# Editing a nanobody against a Rhodospirillaceae protein

The target was the pyridoxamine 5'-phosphate oxidase putative domain-containing protein from a Rhodospirillaceae bacterium.

Target sequence: MPDSDQSVTPGAMSETQLMKFLARGEVCRVSCLDDDGWPYAAPVWHAYEDGGLYLVGREEARWAHYMSRNPQVFACIDTVVEPNKVLIKGLAEIIETPNIGGKWVPIARRMATRYLGPDGPTYLEPTMNDPRWLIFIRPESIKTWTGNFSRLQ

Starting nanobody, numbered sequentially along the chain: QVQLVESGGGLVQAGGSLRLSCAASGRISSNSYIGWFRQAPGKEREFVAVVRQRNGSTDYAHSVKGRFTISRDNAKNTVYLQMNSLKPEDTAVYYCAVLEPLWAPGLRQYWGQGTQVTVSS

Folding the sequences together gives this model.
Amino acid sequence: MPDSDQSVTPGAMSETQLMKFLARGEVCRVSCLDDDGWPYAAPVWHAYEDGGLYLVGREEARWAHYMSRNPQVFACIDTVVEPNKVLIKGLAEIIETPNIGGKWVPIARRMATRYLGPDGPTYLEPTMNDPRWLIFIRPESIKTWTGNFSRLQ
Amino acid sequence: QVQLVESGGGLVQAGGSLRLSCAASGRISSNSYIGWFRQAPGKEREFVAVVRQRNGSTDYAHSVKGRFTISRDNAKNTVYLQMNSLKPEDTAVYYCAVLEPLWAPGLRQYWGQGTQVTVSS
């Protein structure tokens, strides 16, 4: 691999790189504190909109219940092959407690399109009468890193 | 891994009835949804009916509510779709699906091969 003229400097993402990366549908690993003060983490779909992360939770989701009691959260969004990561320290805001047909619906449909493609909302439809939380993580800090690692392969 | 085999499709006259079966093999989690979708020629696949494994509750697309009934026989690991008062608009390939929650609100999908239902006027 003699193509050294394609090397890039690793470092923080630009605003454009960040928005592009967060639109790609990478799984978000969100963490929070359980009732005993232990870290609890779950993989979730996310929507980065309005300057933060929307999460849509099933009624029984333990992470949604924990966030309703302690809003301190941390989210990691990364990739398997590319050396890209986004680390978000933030506070969870309960926008809606579990409900049917609320504000979470259009957000979940946009998530389904991003993660599953154009047919995603159709596959989600059978579940729409199961109540959902809508939670917004307001960032206190966002740290990013891109190494452009895919060029080394 | 889940494998699904549909049966019971065929030709029926408008106003008639038909019962579809979906035999499932493999492990189906208690949080899964099992149900039916359909696809008419030139149209997108659409939701028809679902039963929740967790509590047995059911939901239906508006276009079939009151005419179709989904049920499950746990002893045979089989899900049925009883279709009454059939209309030509119900003509489609009917697919059985298992929707397994993975990430909120995310799902993994398993699909059968489909069975044809044709409703003549």

Every structure here, and every verdict on whether binding rose, fell or held steady, came from computation rather than measurement.

## The tip of CDR3

The first variant combined A104S and P105F, and neither it nor the starting nanobody was predicted to be clearly the better binder. Nanobody residue 104 traded a backbone hydrogen bond with target W45 for a hydrogen bond to target W63. The new F105 reached target V56, A108, L124 and R132, but the loop lost its backbone hydrogen bonds to target R58. Gains and losses may have cancelled, and the starting sequence remained the working design.

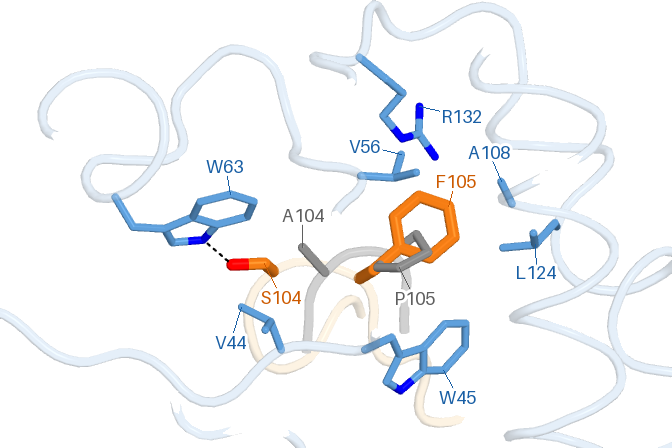
P105F and A104S near target V44, W45, V56 and W63, with old side chains gray, new ones orange and target residues blue. Only one of the repeated predictions is pictured each time, with dashes for its possible hydrogen bonds; only those that persist from model to model count as bonds in the text.

A104G with P105Y gave a predicted loss of affinity. The model could not place this variant reliably, so there were no new contacts to inspect. Glycine may have loosened the stretch of backbone that bonded to target W45, or the tyrosine hydroxyl may have suited its greasy surroundings poorly.

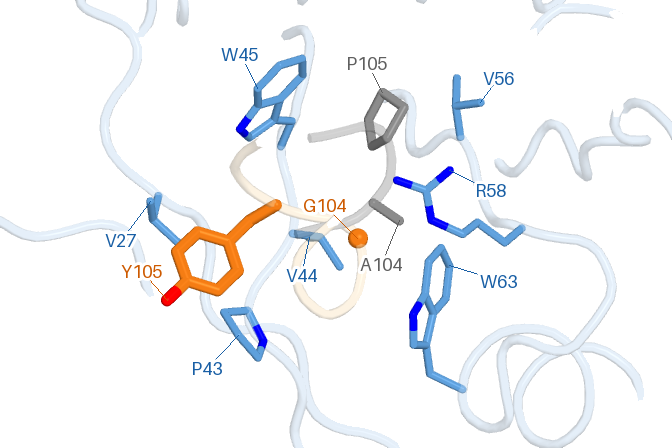
P105Y and A104G laid onto the earlier design's pose, near target V44, W45, V56 and R58.

## The CDRs facing target R58, D130 and W45

Y33S, D59E and G106L together were expected to weaken the complex greatly, and no dependable pose emerged. In the nanobody's CDR1, Y33 had packed against target T127 and D130 and hydrogen-bonded to the latter, a reach serine cannot match. Nanobody D59 and G106 had also made hydrogen bonds, to target N129 and R58 respectively, so blame could not be assigned.

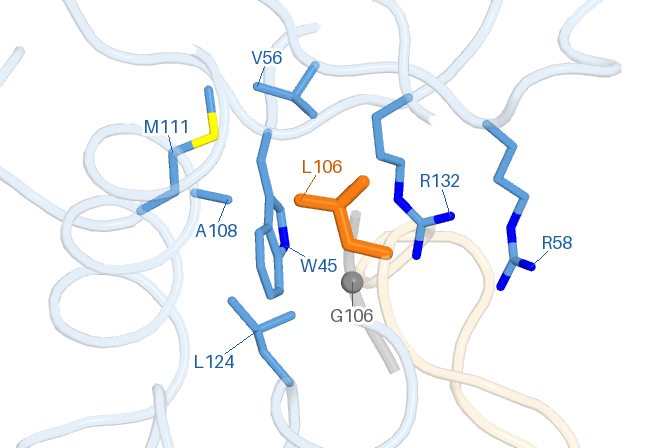
G106L among target W45, V56, R58, M111 and L124.

With R52N and A104L, predicted recognition of the target was far poorer than in the working design. The binding geometry was again uncertain. Neutral asparagine could not replace the salt bridge from CDR2's R52 to target D130, and leucine may have crowded the loop's close approach to target W45.

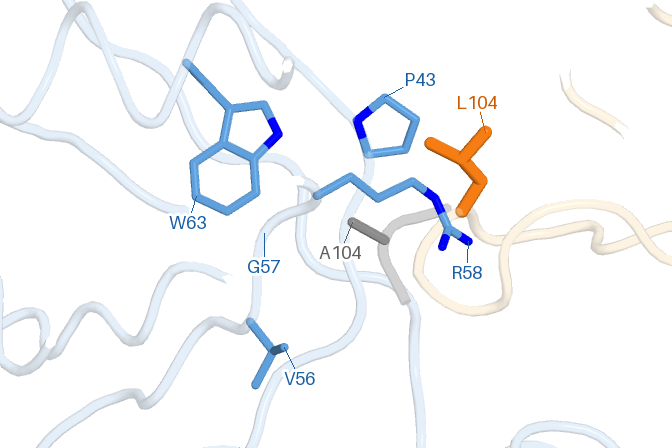
A104L laid onto the earlier design's pose, near target P43, V56, R58 and W63.

With A104L, G106Y and L107M in place, the nanobody was modelled as a worse binder, also without a trustworthy pose. The first two edits added bulk where the CDR3 backbone had bonded to target W45 and R58. The third replaced a leucine resting on target L124 and T127. Crowding was plausible but unproven.

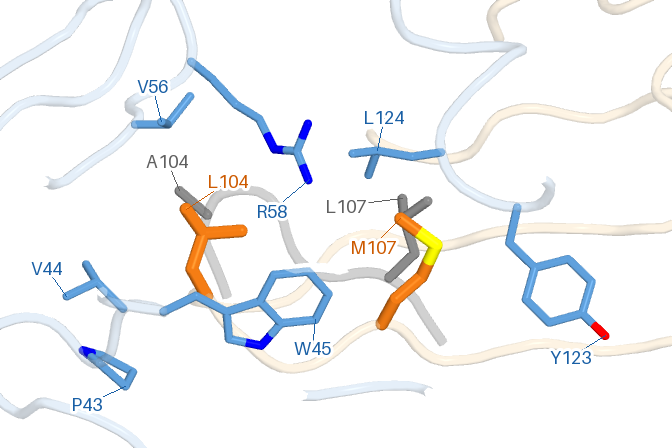
A104L and L107M laid onto the earlier design's pose, near target W45, R58, Y123 and L124.

Between the working design and a variant carrying R52K, P101E and G106I, the predicted better binder was the variant. The nanobody's K52 preserved the salt bridge to target D130. Its E101 still lay against target R58, as the proline had, and added a salt bridge to target R132. Its I106 exchanged glycine's backbone bond with target R58 for packing on V44 and W45. The added charge pair and hydrophobic contact probably outweighed the losses, including the bond from nanobody A104 to target W45. All three edits were carried forward.

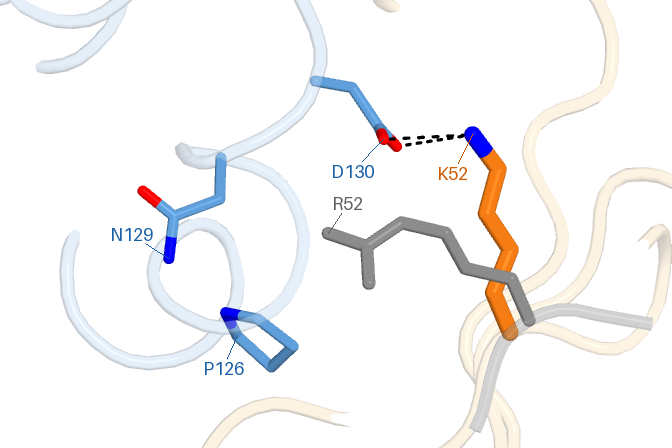
R52K beside target P126, N129 and D130.

W103D with P105L brought a predicted gain in affinity. The nanobody's large W103 had by now been resting only on target P43, whereas the aspartate hydrogen-bonded to target W63. Leucine at 105 kept proline's contact with target W45 and extended to V56 and A108, a nonpolar patch suited to an aliphatic side chain. Nanobody A104 also recovered its backbone bond to target W45, suggesting a better-seated loop. Both edits joined the working design.

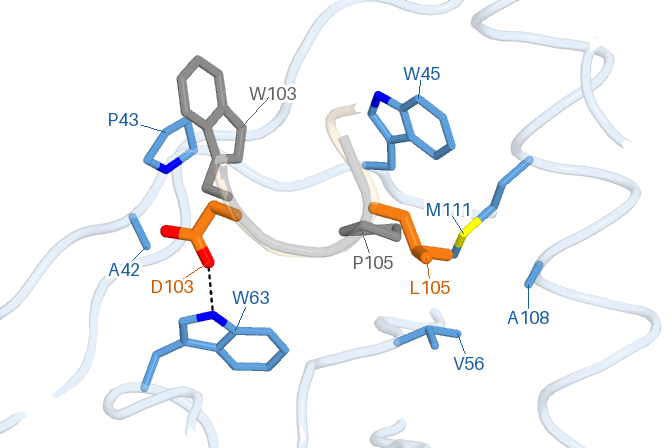
P105L and W103D near target P43, W45, V56, W63 and A108.

## The target's Y123–T127 helix and the W45 patch

Y33R, V50Y and A104V were expected to leave the complex much weaker, and the model found no convincing placement. Nanobody Y33 had been packing on target P126, T127 and D130 while hydrogen-bonding to D130 and R132. Arginine there would have put a positive charge near target R132. The other edits enlarged residues already touching target P126 and W63, offering further possible causes.

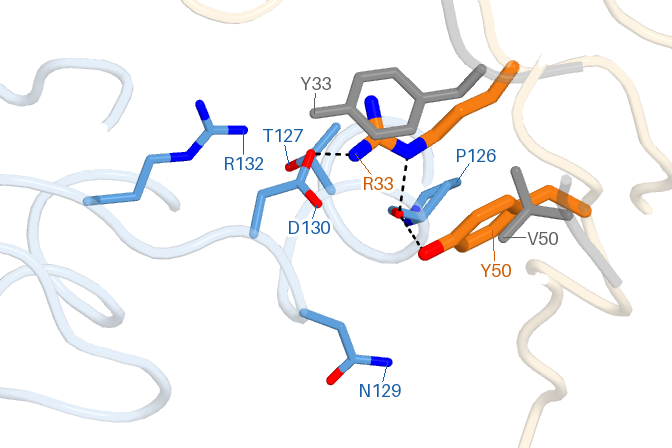
Y33R and V50Y near target P126, T127, D130 and R132.

In the L99V and I106V variant, modelled recognition of the target was poorer. Each edit removed a carbon from a CDR3 side chain. Nanobody residue 99 left target P126 and only grazed Y123, while residue 106 kept target V44 and W45 but lost P43. Nanobody F37 also lost target P126, and Y33 lost target D130. The shorter side chains apparently filled the interface less well.

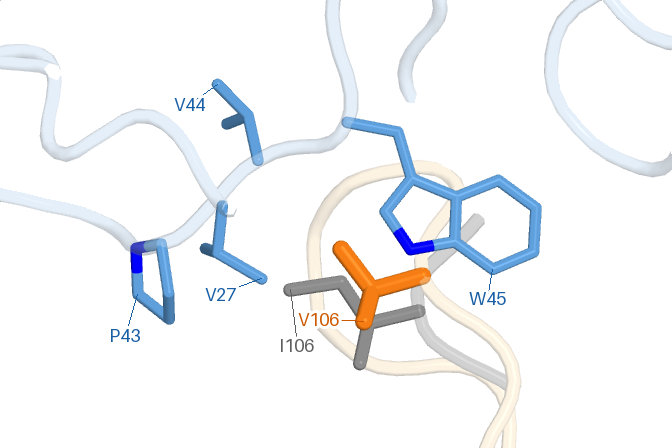
I106V beside target V27, P43, V44 and W45.

With Y33L, L105F and L107I, the nanobody was predicted to bind far worse. Its L33 still covered target P126 and T127 but, lacking a hydroxyl, lost the hydrogen bonds to D130 and R132. Its I107 retained only target W45, giving up L116, Y123 and L124. Phenylalanine at 105 touched more of the target than leucine had, and had appeared in the roughly neutral first variant, so the other two edits were the likelier culprits.

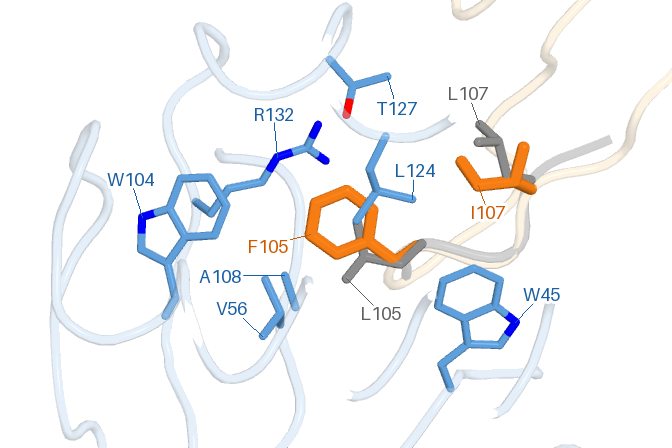
L105F and L107I near target W45, V56, A108, L124 and R132.

Set against a variant with E101D and A104S, the working design was the better predicted binder. The nanobody's shorter D101 still formed the salt bridge to target R132, so the listed pairing revealed no penalty there. Its S104 gained a hydrogen bond to the backbone of target P43 but lost alanine's bond to W45 and packing on W63, perhaps a poor exchange.

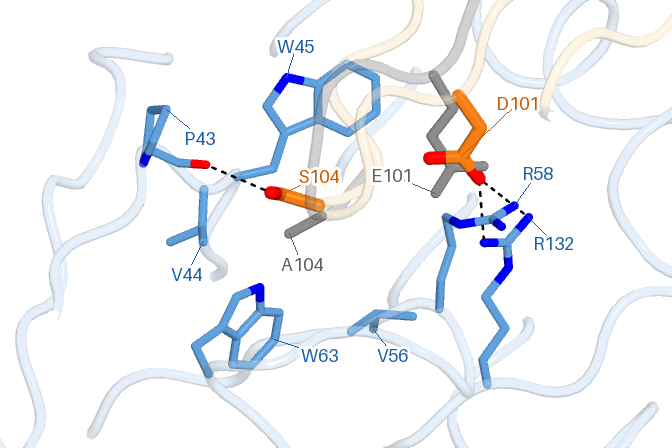
A104S and E101D near target P43, W45, R58, W63 and R132.

Pairing E101D with L105P produced a large predicted loss of affinity. Restoring the nanobody's proline gave up target V56 and A108, and neighbouring A104 lost its bond to target W45. Proline has less reach than leucine and constrains the backbone. Since the previous variant shared E101D and suffered less, L105P probably mattered, although nanobody D101 here also sat near the like-charged target D130.

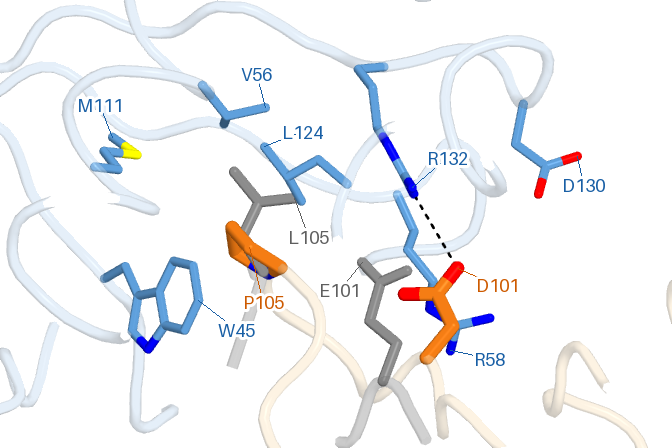
L105P and E101D near target W45, V56, R58, D130 and R132.

V50L with L107Y was expected to weaken the complex sharply. Nanobody L50 touched target P126 just as valine had. The new Y107 gained a hydrogen bond to target T127 but lost target Y123. Elsewhere, nanobody Y33 switched from target D130 to the backbone of Y123, and nanobody F37 lost target T122. The added bulk may have shifted how the helix sat against the nanobody.

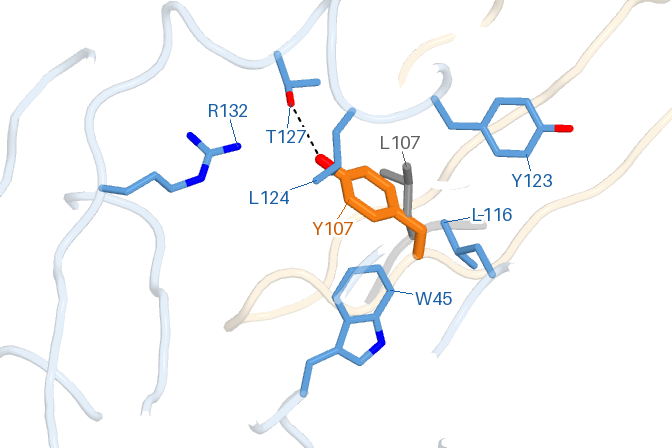
L107Y among target W45, L116, Y123, L124 and T127.

## Around target P126, R58 and W63

With V50F and L102D, predicted recognition of the target improved over the working design. Nanobody L102 had hardly reached target R58, but aspartate formed a salt bridge with it. At CDR2 position 50, phenylalanine kept the contact with target P126, and aromatic rings often pack well on proline. The salt bridge was the clearest addition, though neither edit was tested alone. Both were kept, even though nanobody A104 lost its backbone bond to target W45.

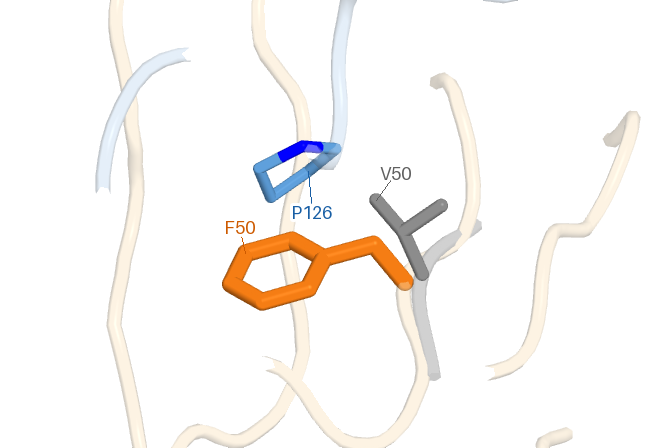
V50F against target P126.

With D103V and I106V, the nanobody was modelled to bind far worse. Its V103 still touched target W63 but could not hydrogen-bond to it, and lost target A42 and P43. Nanobody I106 had by now come to lie against target W45, L116, Y123 and L124, whereas valine reached only V44 and W45. The salt bridge from nanobody D102 to target R58 also vanished, suggesting that the effects spread along the loop.

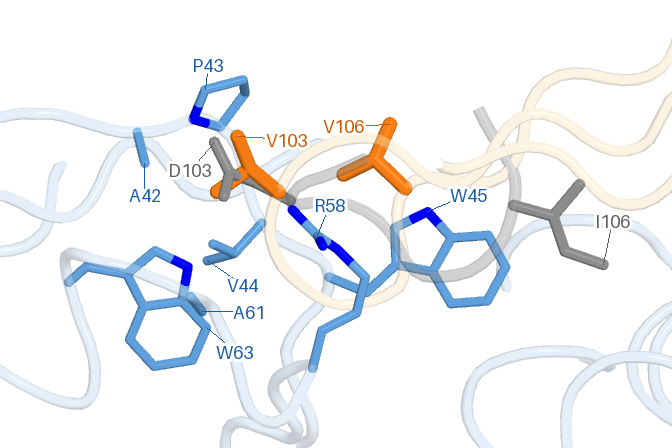
D103V and I106V near target P43, V44, W45, R58 and W63.

## What this target wants from a binder

The best design overall carried V50F, R52K, P101E, L102D, W103D, P105L and G106I. It was predicted to bind far better than the starting nanobody, with a confidently modelled interface.

Final sequence: QVQLVESGGGLVQAGGSLRLSCAASGRISSNSYIGWFRQAPGKEREFVAFVKQRNGSTDYAHSVKGRFTISRDNAKNTVYLQMNSLKPEDTAVYYCAVLEEDDALILRQYWGQGTQVTVSS

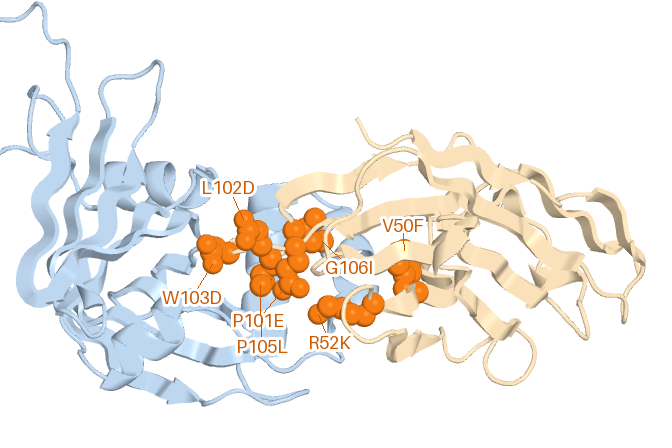
The whole final complex, with the target pale blue, the nanobody pale orange and side chains that differ from the start as orange spheres.

The predictions favored an acidic run in CDR3 followed by aliphatic side chains. Nanobody E101 and D102 paired with target R132 and R58, while D103 hydrogen-bonded to target W63. Nanobody L105 and I106 then covered the hydrophobic surface around target W45, V56 and L124.

They also favored aromatic cover for the target's T122–T127 helix, from framework F37, F47 and W111 together with Y33 and F50. Target D130 was best served by tyrosine at nanobody position 33 and a positive charge at 52.

Edits came in groups, so the cautions are inferences. The predictions argued against replacing nanobody Y33 or L107, shortening L99, E101 or I106, returning to proline at 105, or making 103 a valine. Alanine remained the safest choice at 104, where every variant with glycine, valine or leucine lost both predicted affinity and a reliable pose.